A lone tryptophan sits beside a helix bearing threonine, leucine, histidine and arginine side chains on the surface of the target, an OmpR/PhoB-type domain-containing protein from Pseudomonadota. Facing this site is a three-helix minibinder of 63 residues.

Target sequence: MFRDLVMDIRAQRVTLCGQPIKVRPLEFRLLQHFLEHPEQVFSRAELLSTIWGQNVHVTSRTVDLHIGRLRKALNGCGRRNYIRTVHSRGYSLDAQE

Starting binder: QNHHILLSKKQTRELEKILSKYIFEKFKDEGDAEENARFFREMVKEAEGDAVMILSSFISVLQ

Every structure and effect here comes from a structure prediction model, and no binding has been measured. Each mutant is compared with its parent, the best design so far.

What do I5L and R41Y do together?

Prediction: The pair is disfavored by the calculation and is dropped. Neither binder Ile5, in a loop, nor Arg41, in helix 2, steadily touches the target in the parent. The mutant cannot be placed reliably, and the contacts do not explain why.

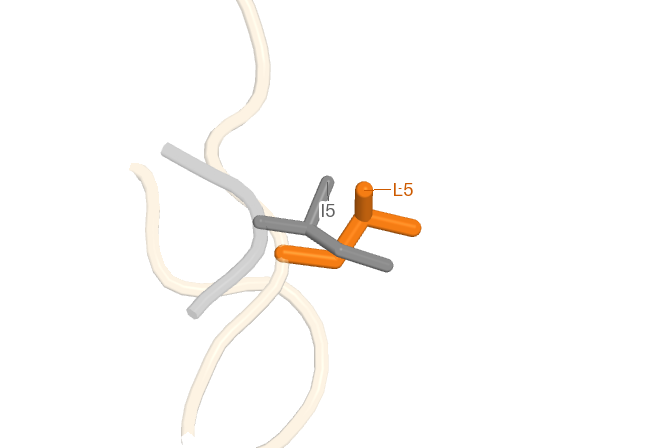
I5L, with the old side chain gray and the new one orange; target residues, otherwise blue, are too distant to appear. These views use one predicted model apiece and draw its polar contacts as dashes; a bond that most other predictions lack is treated as absent in the text.

How does M43I fare in helix 2?

Prediction: It is predicted to stabilize the complex and is kept. Methionine lies against target Arg61, Thr62 and Leu65, whereas isoleucine trades Leu65 for Thr59. Binder Glu46 also shifts its hydrogen bonding from target Thr59 to Ser60. The shorter, branched side chain may fit this spot more snugly.

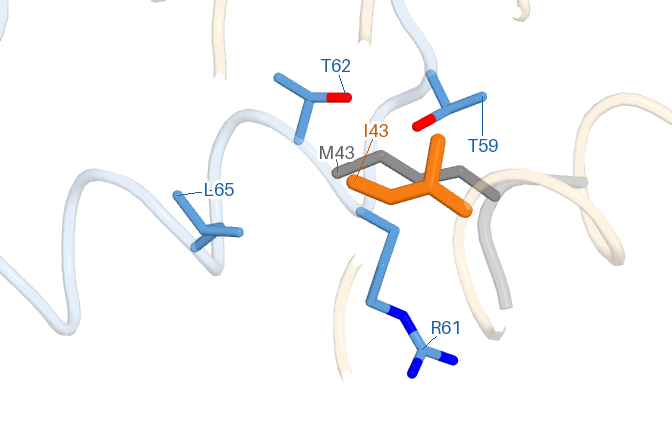
M43I beside target Thr59, Arg61, Thr62 and Leu65.

What about S56P in helix 3?

Prediction: Predicted binding is greatly reduced. Binder Ser56 only grazes target His57 and Val58, yet the mutant has no dependable docking position. Proline lacks a backbone amide hydrogen and probably disrupts the helix.

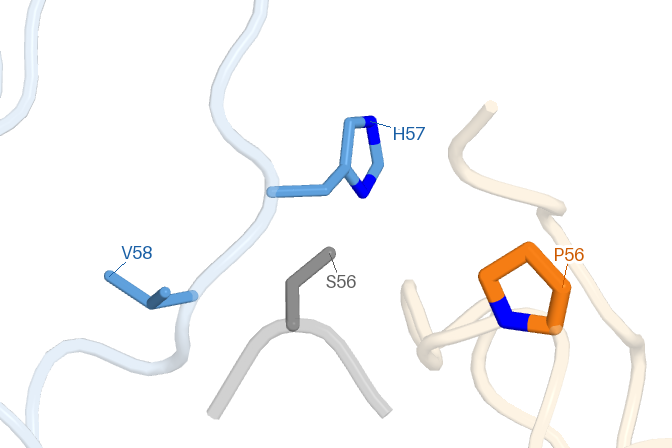
S56P overlaid on the parent's pose, near target His57 and Val58.

What happens with I43L?

Prediction: The calculation strongly disfavors it, so Ile43 stays. Leucine keeps contact with target Arg61 but loses Thr59 and Thr62. Since the two side chains are isomers, shape appears to matter here beyond hydrophobicity alone.

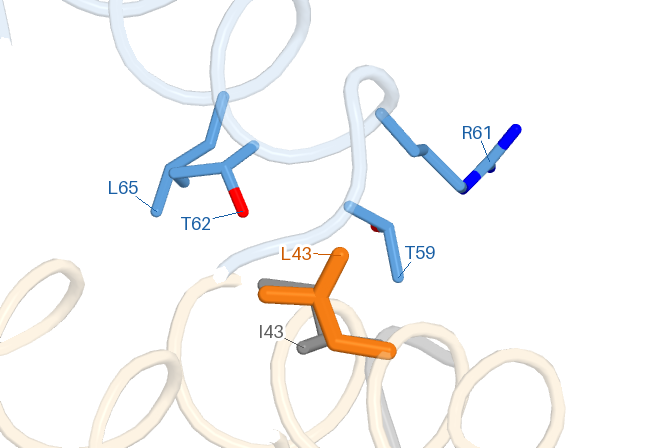
I43L with target Thr59, Arg61, Thr62 and Leu65.

How do F39M and E46Q, both in helix 2, affect the complex?

Prediction: Predicted binding is improved, and both edits carry forward. Met39 retains phenylalanine's packing against target Asp64 and Leu65 but leaves Arg61. Gln46 preserves glutamate's hydrogen bonds to target Ser60 and the Arg61 backbone, adds one to Thr59 and rests against Arg61. An amide both donates and accepts hydrogen bonds, which may suit this polar patch, although neither edit is tested alone.

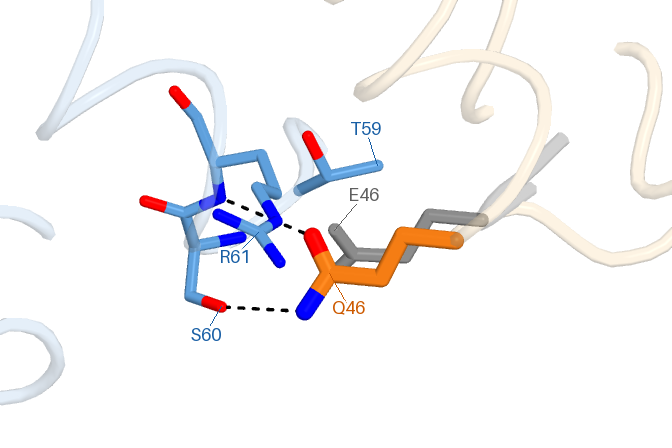
E46Q beside target Thr59, Ser60 and Arg61.

What follows from I43V, A47P and S60Y?

Prediction: They are predicted to destabilize the complex severely. Binder Tyr60, in helix 3, replaces serine's side-chain hydrogen bonds to target Trp52 and His66 with packing around Trp52. Val43 touches target Thr59 through a backbone hydrogen bond instead of packing, and Pro47 loses alanine's faint contact with it. A distorted helix 2 or an oversized tyrosine could be responsible.

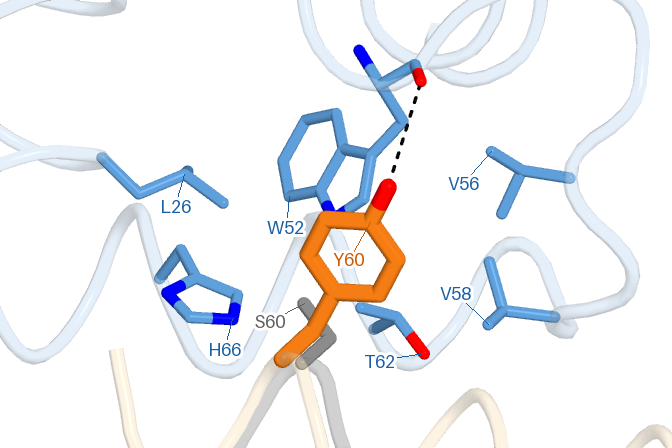
S60Y among target Leu26, Trp52, Val56, Val58, Thr62 and His66.

And F27Y, N36L and M39F?

Prediction: This set is predicted to be very harmful. Leu36, in helix 2, touches target Leu65 and Arg69 but cannot make asparagine's hydrogen bond to the arginine. Tyr27, in helix 1, keeps target Arg24 but loses Arg69, while Phe39 has the same partners as methionine. A weakened hold on Arg69 is a plausible cause.

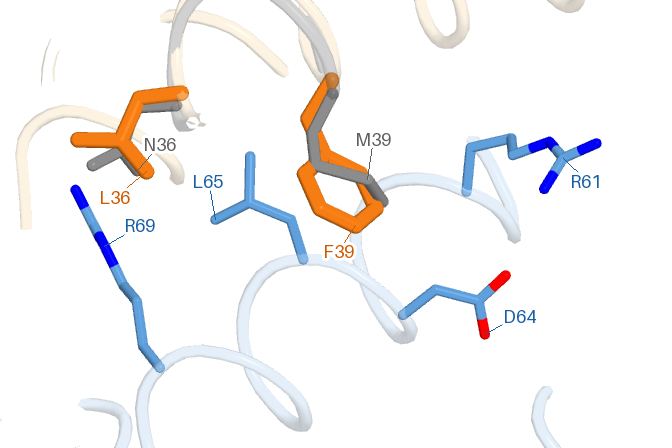
M39F and N36L with target Arg61, Asp64, Leu65 and Arg69.

What is the effect of G31L, I43L and Q46N?

Prediction: Predicted binding is reduced. Binder Leu43 again loses target Thr59. Asn46 still bonds to Thr59 but no longer to target Ser60 or the Arg61 backbone, perhaps because it is shorter than glutamine. Leu31, in a loop, finds no lasting partner.

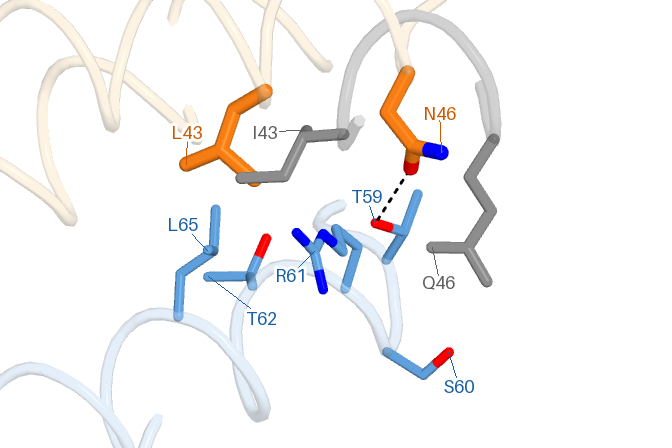
I43L and Q46N near target Thr59, Ser60, Arg61, Thr62 and Leu65.

How do I43P and V61Y compare with the parent?

Prediction: They are heavily disfavored by the calculation. Binder Pro43 gives up target Thr59 and Leu65, while Tyr61, in helix 3, keeps valine's contacts and adds target Thr62. Proline within helix 2 seems the likelier culprit, though tyrosine's bulk may contribute.

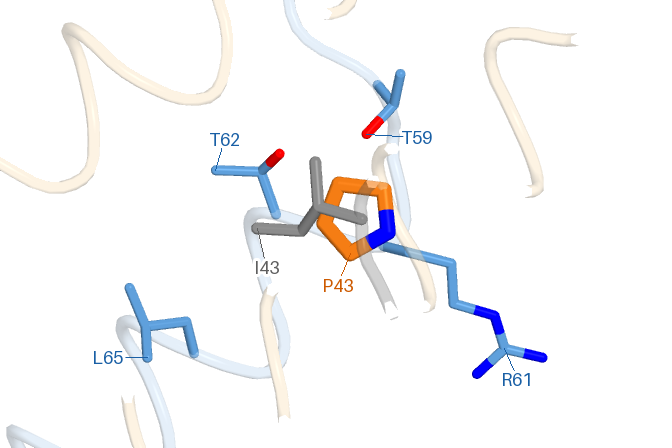
I43P facing target Thr59, Arg61, Thr62 and Leu65.

What comes of I43M, S57L and S60N?

Prediction: Predicted binding is sharply reduced, and the model cannot settle on a placement. In the parent, binder Ser57 hydrogen bonds from helix 3 to target Thr62 and the Thr59 backbone, which a leucine side chain cannot do. The mutant also undoes M43I and alters the binder serine facing target Trp52, so the blame may be shared.

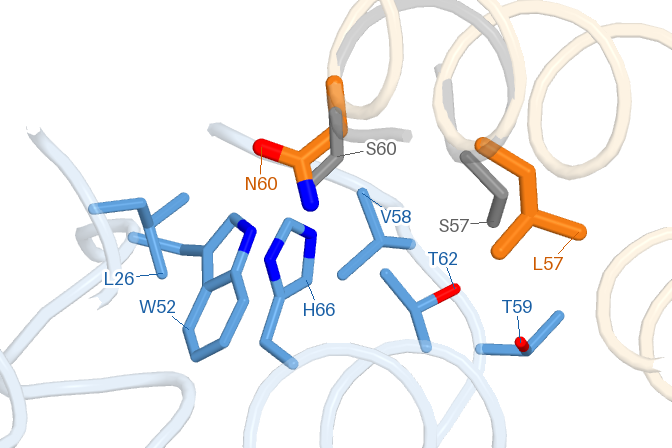
S60N and S57L overlaid on the parent's pose, with target Trp52, Thr59, Thr62 and His66.

What about H4R, I43M and S57N?

Prediction: The trio is predicted to destabilize the complex greatly. Asn57 keeps serine's hydrogen bonds and adds packing against target Val58 and Thr59, but Met43 loses Thr59, and binder Gln46 loses its bond to the target Ser60 backbone. Binder position 4 has no stable contact either way. Added contacts at one position evidently need not improve the whole.

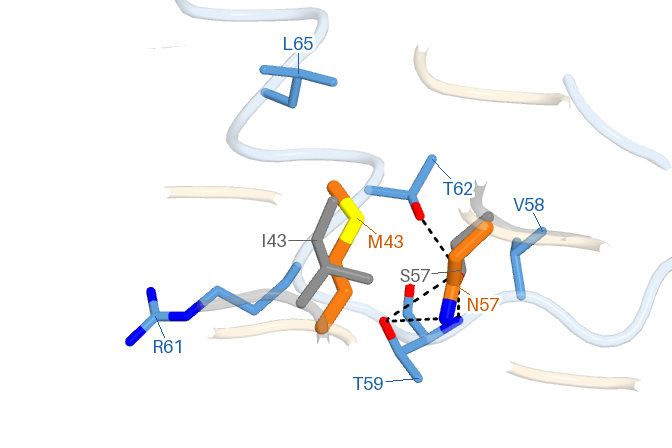
I43M and S57N beside target Val58, Thr59, Arg61, Thr62 and Leu65.

What do F24Y, G31Y and A33G do?

Prediction: They are favored by the calculation, and all three enter the parent. Where binder Gly31 merely brushes target Lys72, tyrosine lies against Arg24, Arg69 and Lys72. Aromatic rings pair well with long, positively charged side chains, so this may explain the gain. Binder positions 24 and 33 remain off the interface but could act through the fold.

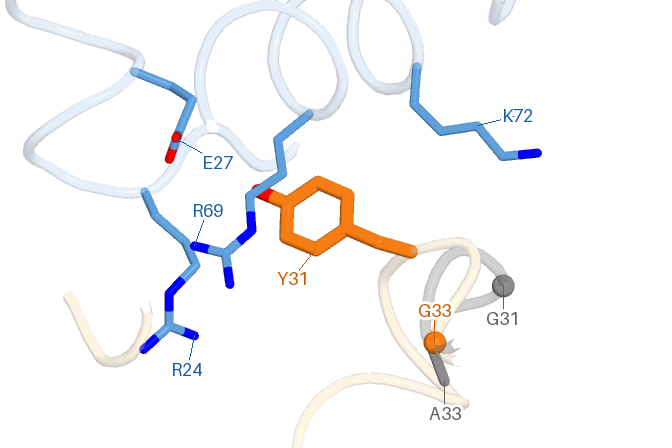
G31Y and A33G, with the old binder overlaid on the new pose, near target Arg24, Glu27, Arg69 and Lys72.

How do E30K and Y31V fare?

Prediction: They are predicted to be highly harmful. Binder Glu30, in helix 1, forms salt bridges with target Lys22 and Arg24. Lysine loses both, and Val31 loses all of tyrosine's packing. New salt bridges from binder Asp32 and Glu35 to target Lys72 apparently cannot compensate.

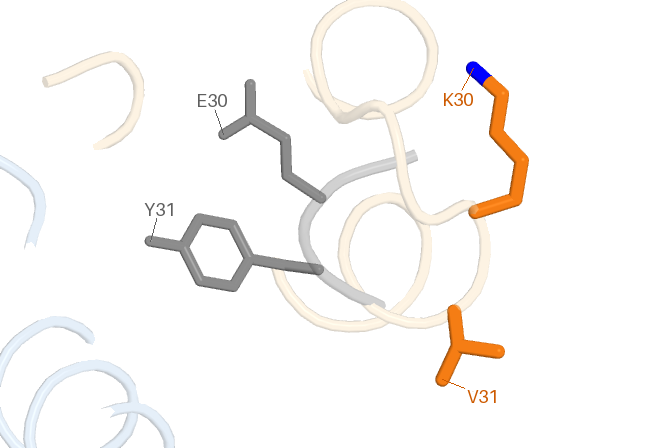
Y31V and E30K, with the old binder overlaid on the new pose and no target residue near enough to draw.

What does N36R do alone?

Prediction: The calculation strongly disfavors it and finds no trustworthy arrangement of the complex. Binder Asn36 hydrogen bonds to target Arg69, so an arginine here probably brings both crowding and charge repulsion.

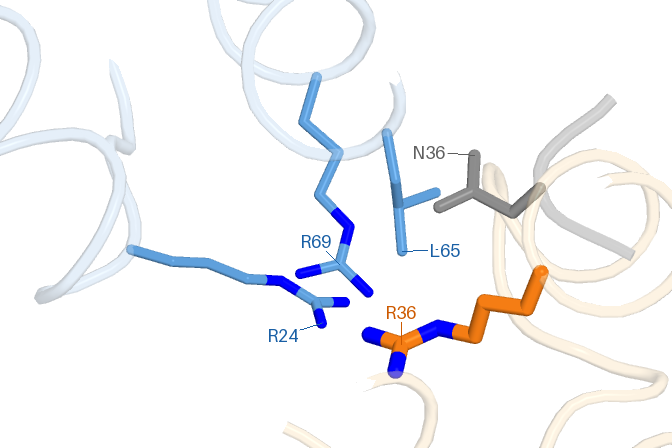
N36R with target Arg24, Leu65 and Arg69.

And Y31I with S60N?

Prediction: Predicted binding is much reduced. Ile31 reaches target Arg69 but neither Arg24 nor Lys72. Asn60 still bonds to target Trp52 and His66, yet the backbone bond to His66 disappears, as do the hydrogen bonds of binder Ser57. The larger side chain may nudge helix 3 out of place.

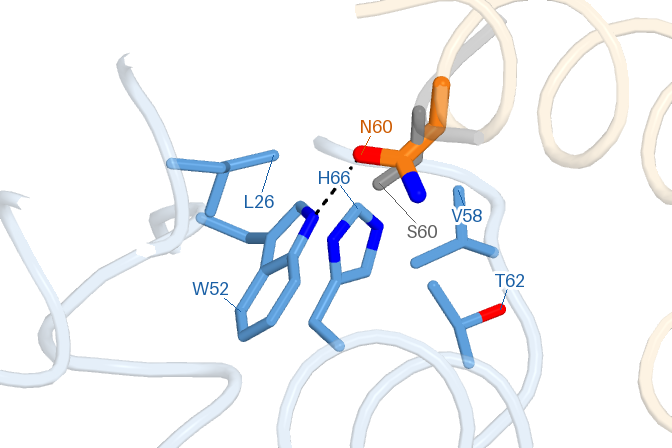
S60N among target Leu26, Trp52, Val58, Thr62 and His66.

What happens with Y31G, Q46E and S57N?

Prediction: They are predicted to destabilize the complex markedly. Gly31 forfeits the ring's packing, and Glu46 exchanges glutamine's hydrogen bonds for a salt bridge with target Arg61. Asn57 keeps serine's partners and adds target His57 and Val58, but these gains seem not to offset the losses.

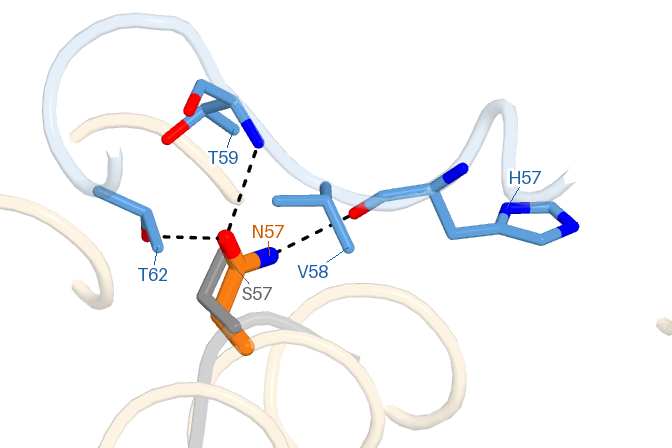
S57N near target His57, Val58, Thr59 and Thr62.

What is the effect of N36Y and S60G?

Prediction: The pair is predicted to be very harmful, leaving the binder's position uncertain. The edits remove the side chains that hydrogen bond to target Arg69, Trp52 and His66, and glycine may also loosen helix 3.

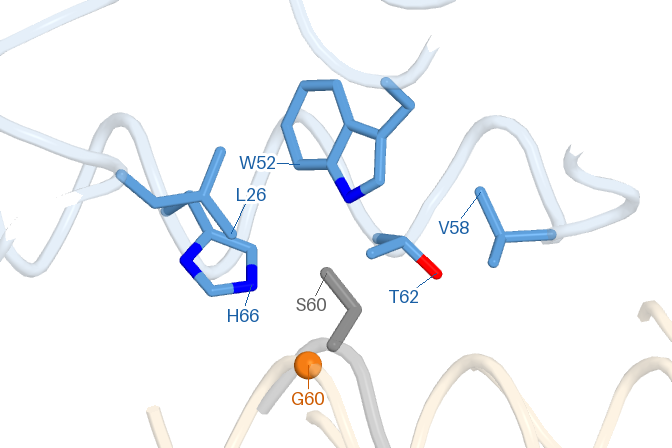
S60G with target Leu26, Trp52, Val58, Thr62 and His66.

The best design carries F24Y, G31Y, A33G, F39M, M43I and E46Q. Its predicted binding is greatly improved over the start, and its interface is modelled with confidence.

Final binder: QNHHILLSKKQTRELEKILSKYIYEKFKDEYDGEENARMFREIVKQAEGDAVMILSSFISVLQ

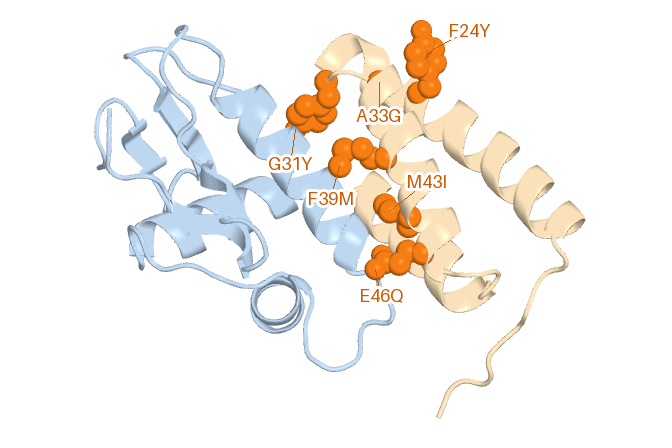
The final complex, with the target pale blue, the binder pale orange and the changed side chains as orange spheres.

What does this target want from a binder?

The predictions favor a closely fitted hydrophobic center ringed by hydrogen bonds. The best-isolated preference is for binder Ile43 against target Thr59, Arg61, Thr62 and Leu65. Binder Met39 and Gln46 are favored as a pair, one packing against target Asp64 and Leu65, the other bonding along Thr59 to Arg61. Small polar side chains appear to suit the other anchors: binder Asn36 at target Arg69, binder Ser57 at Thr59 and Thr62, and binder Ser60 at Trp52 and His66. Facing the target's lysines and arginines, the calculation favors an acid at binder position 30 and an aromatic ring at 31.

The predictions argue against leucine or methionine at binder position 43, proline in the contacting helices, positive charge at 30 or 36, and larger residues at 57 or 60. Apart from those at positions 36, 43 and 56, these warnings rest on combined edits and are less certain.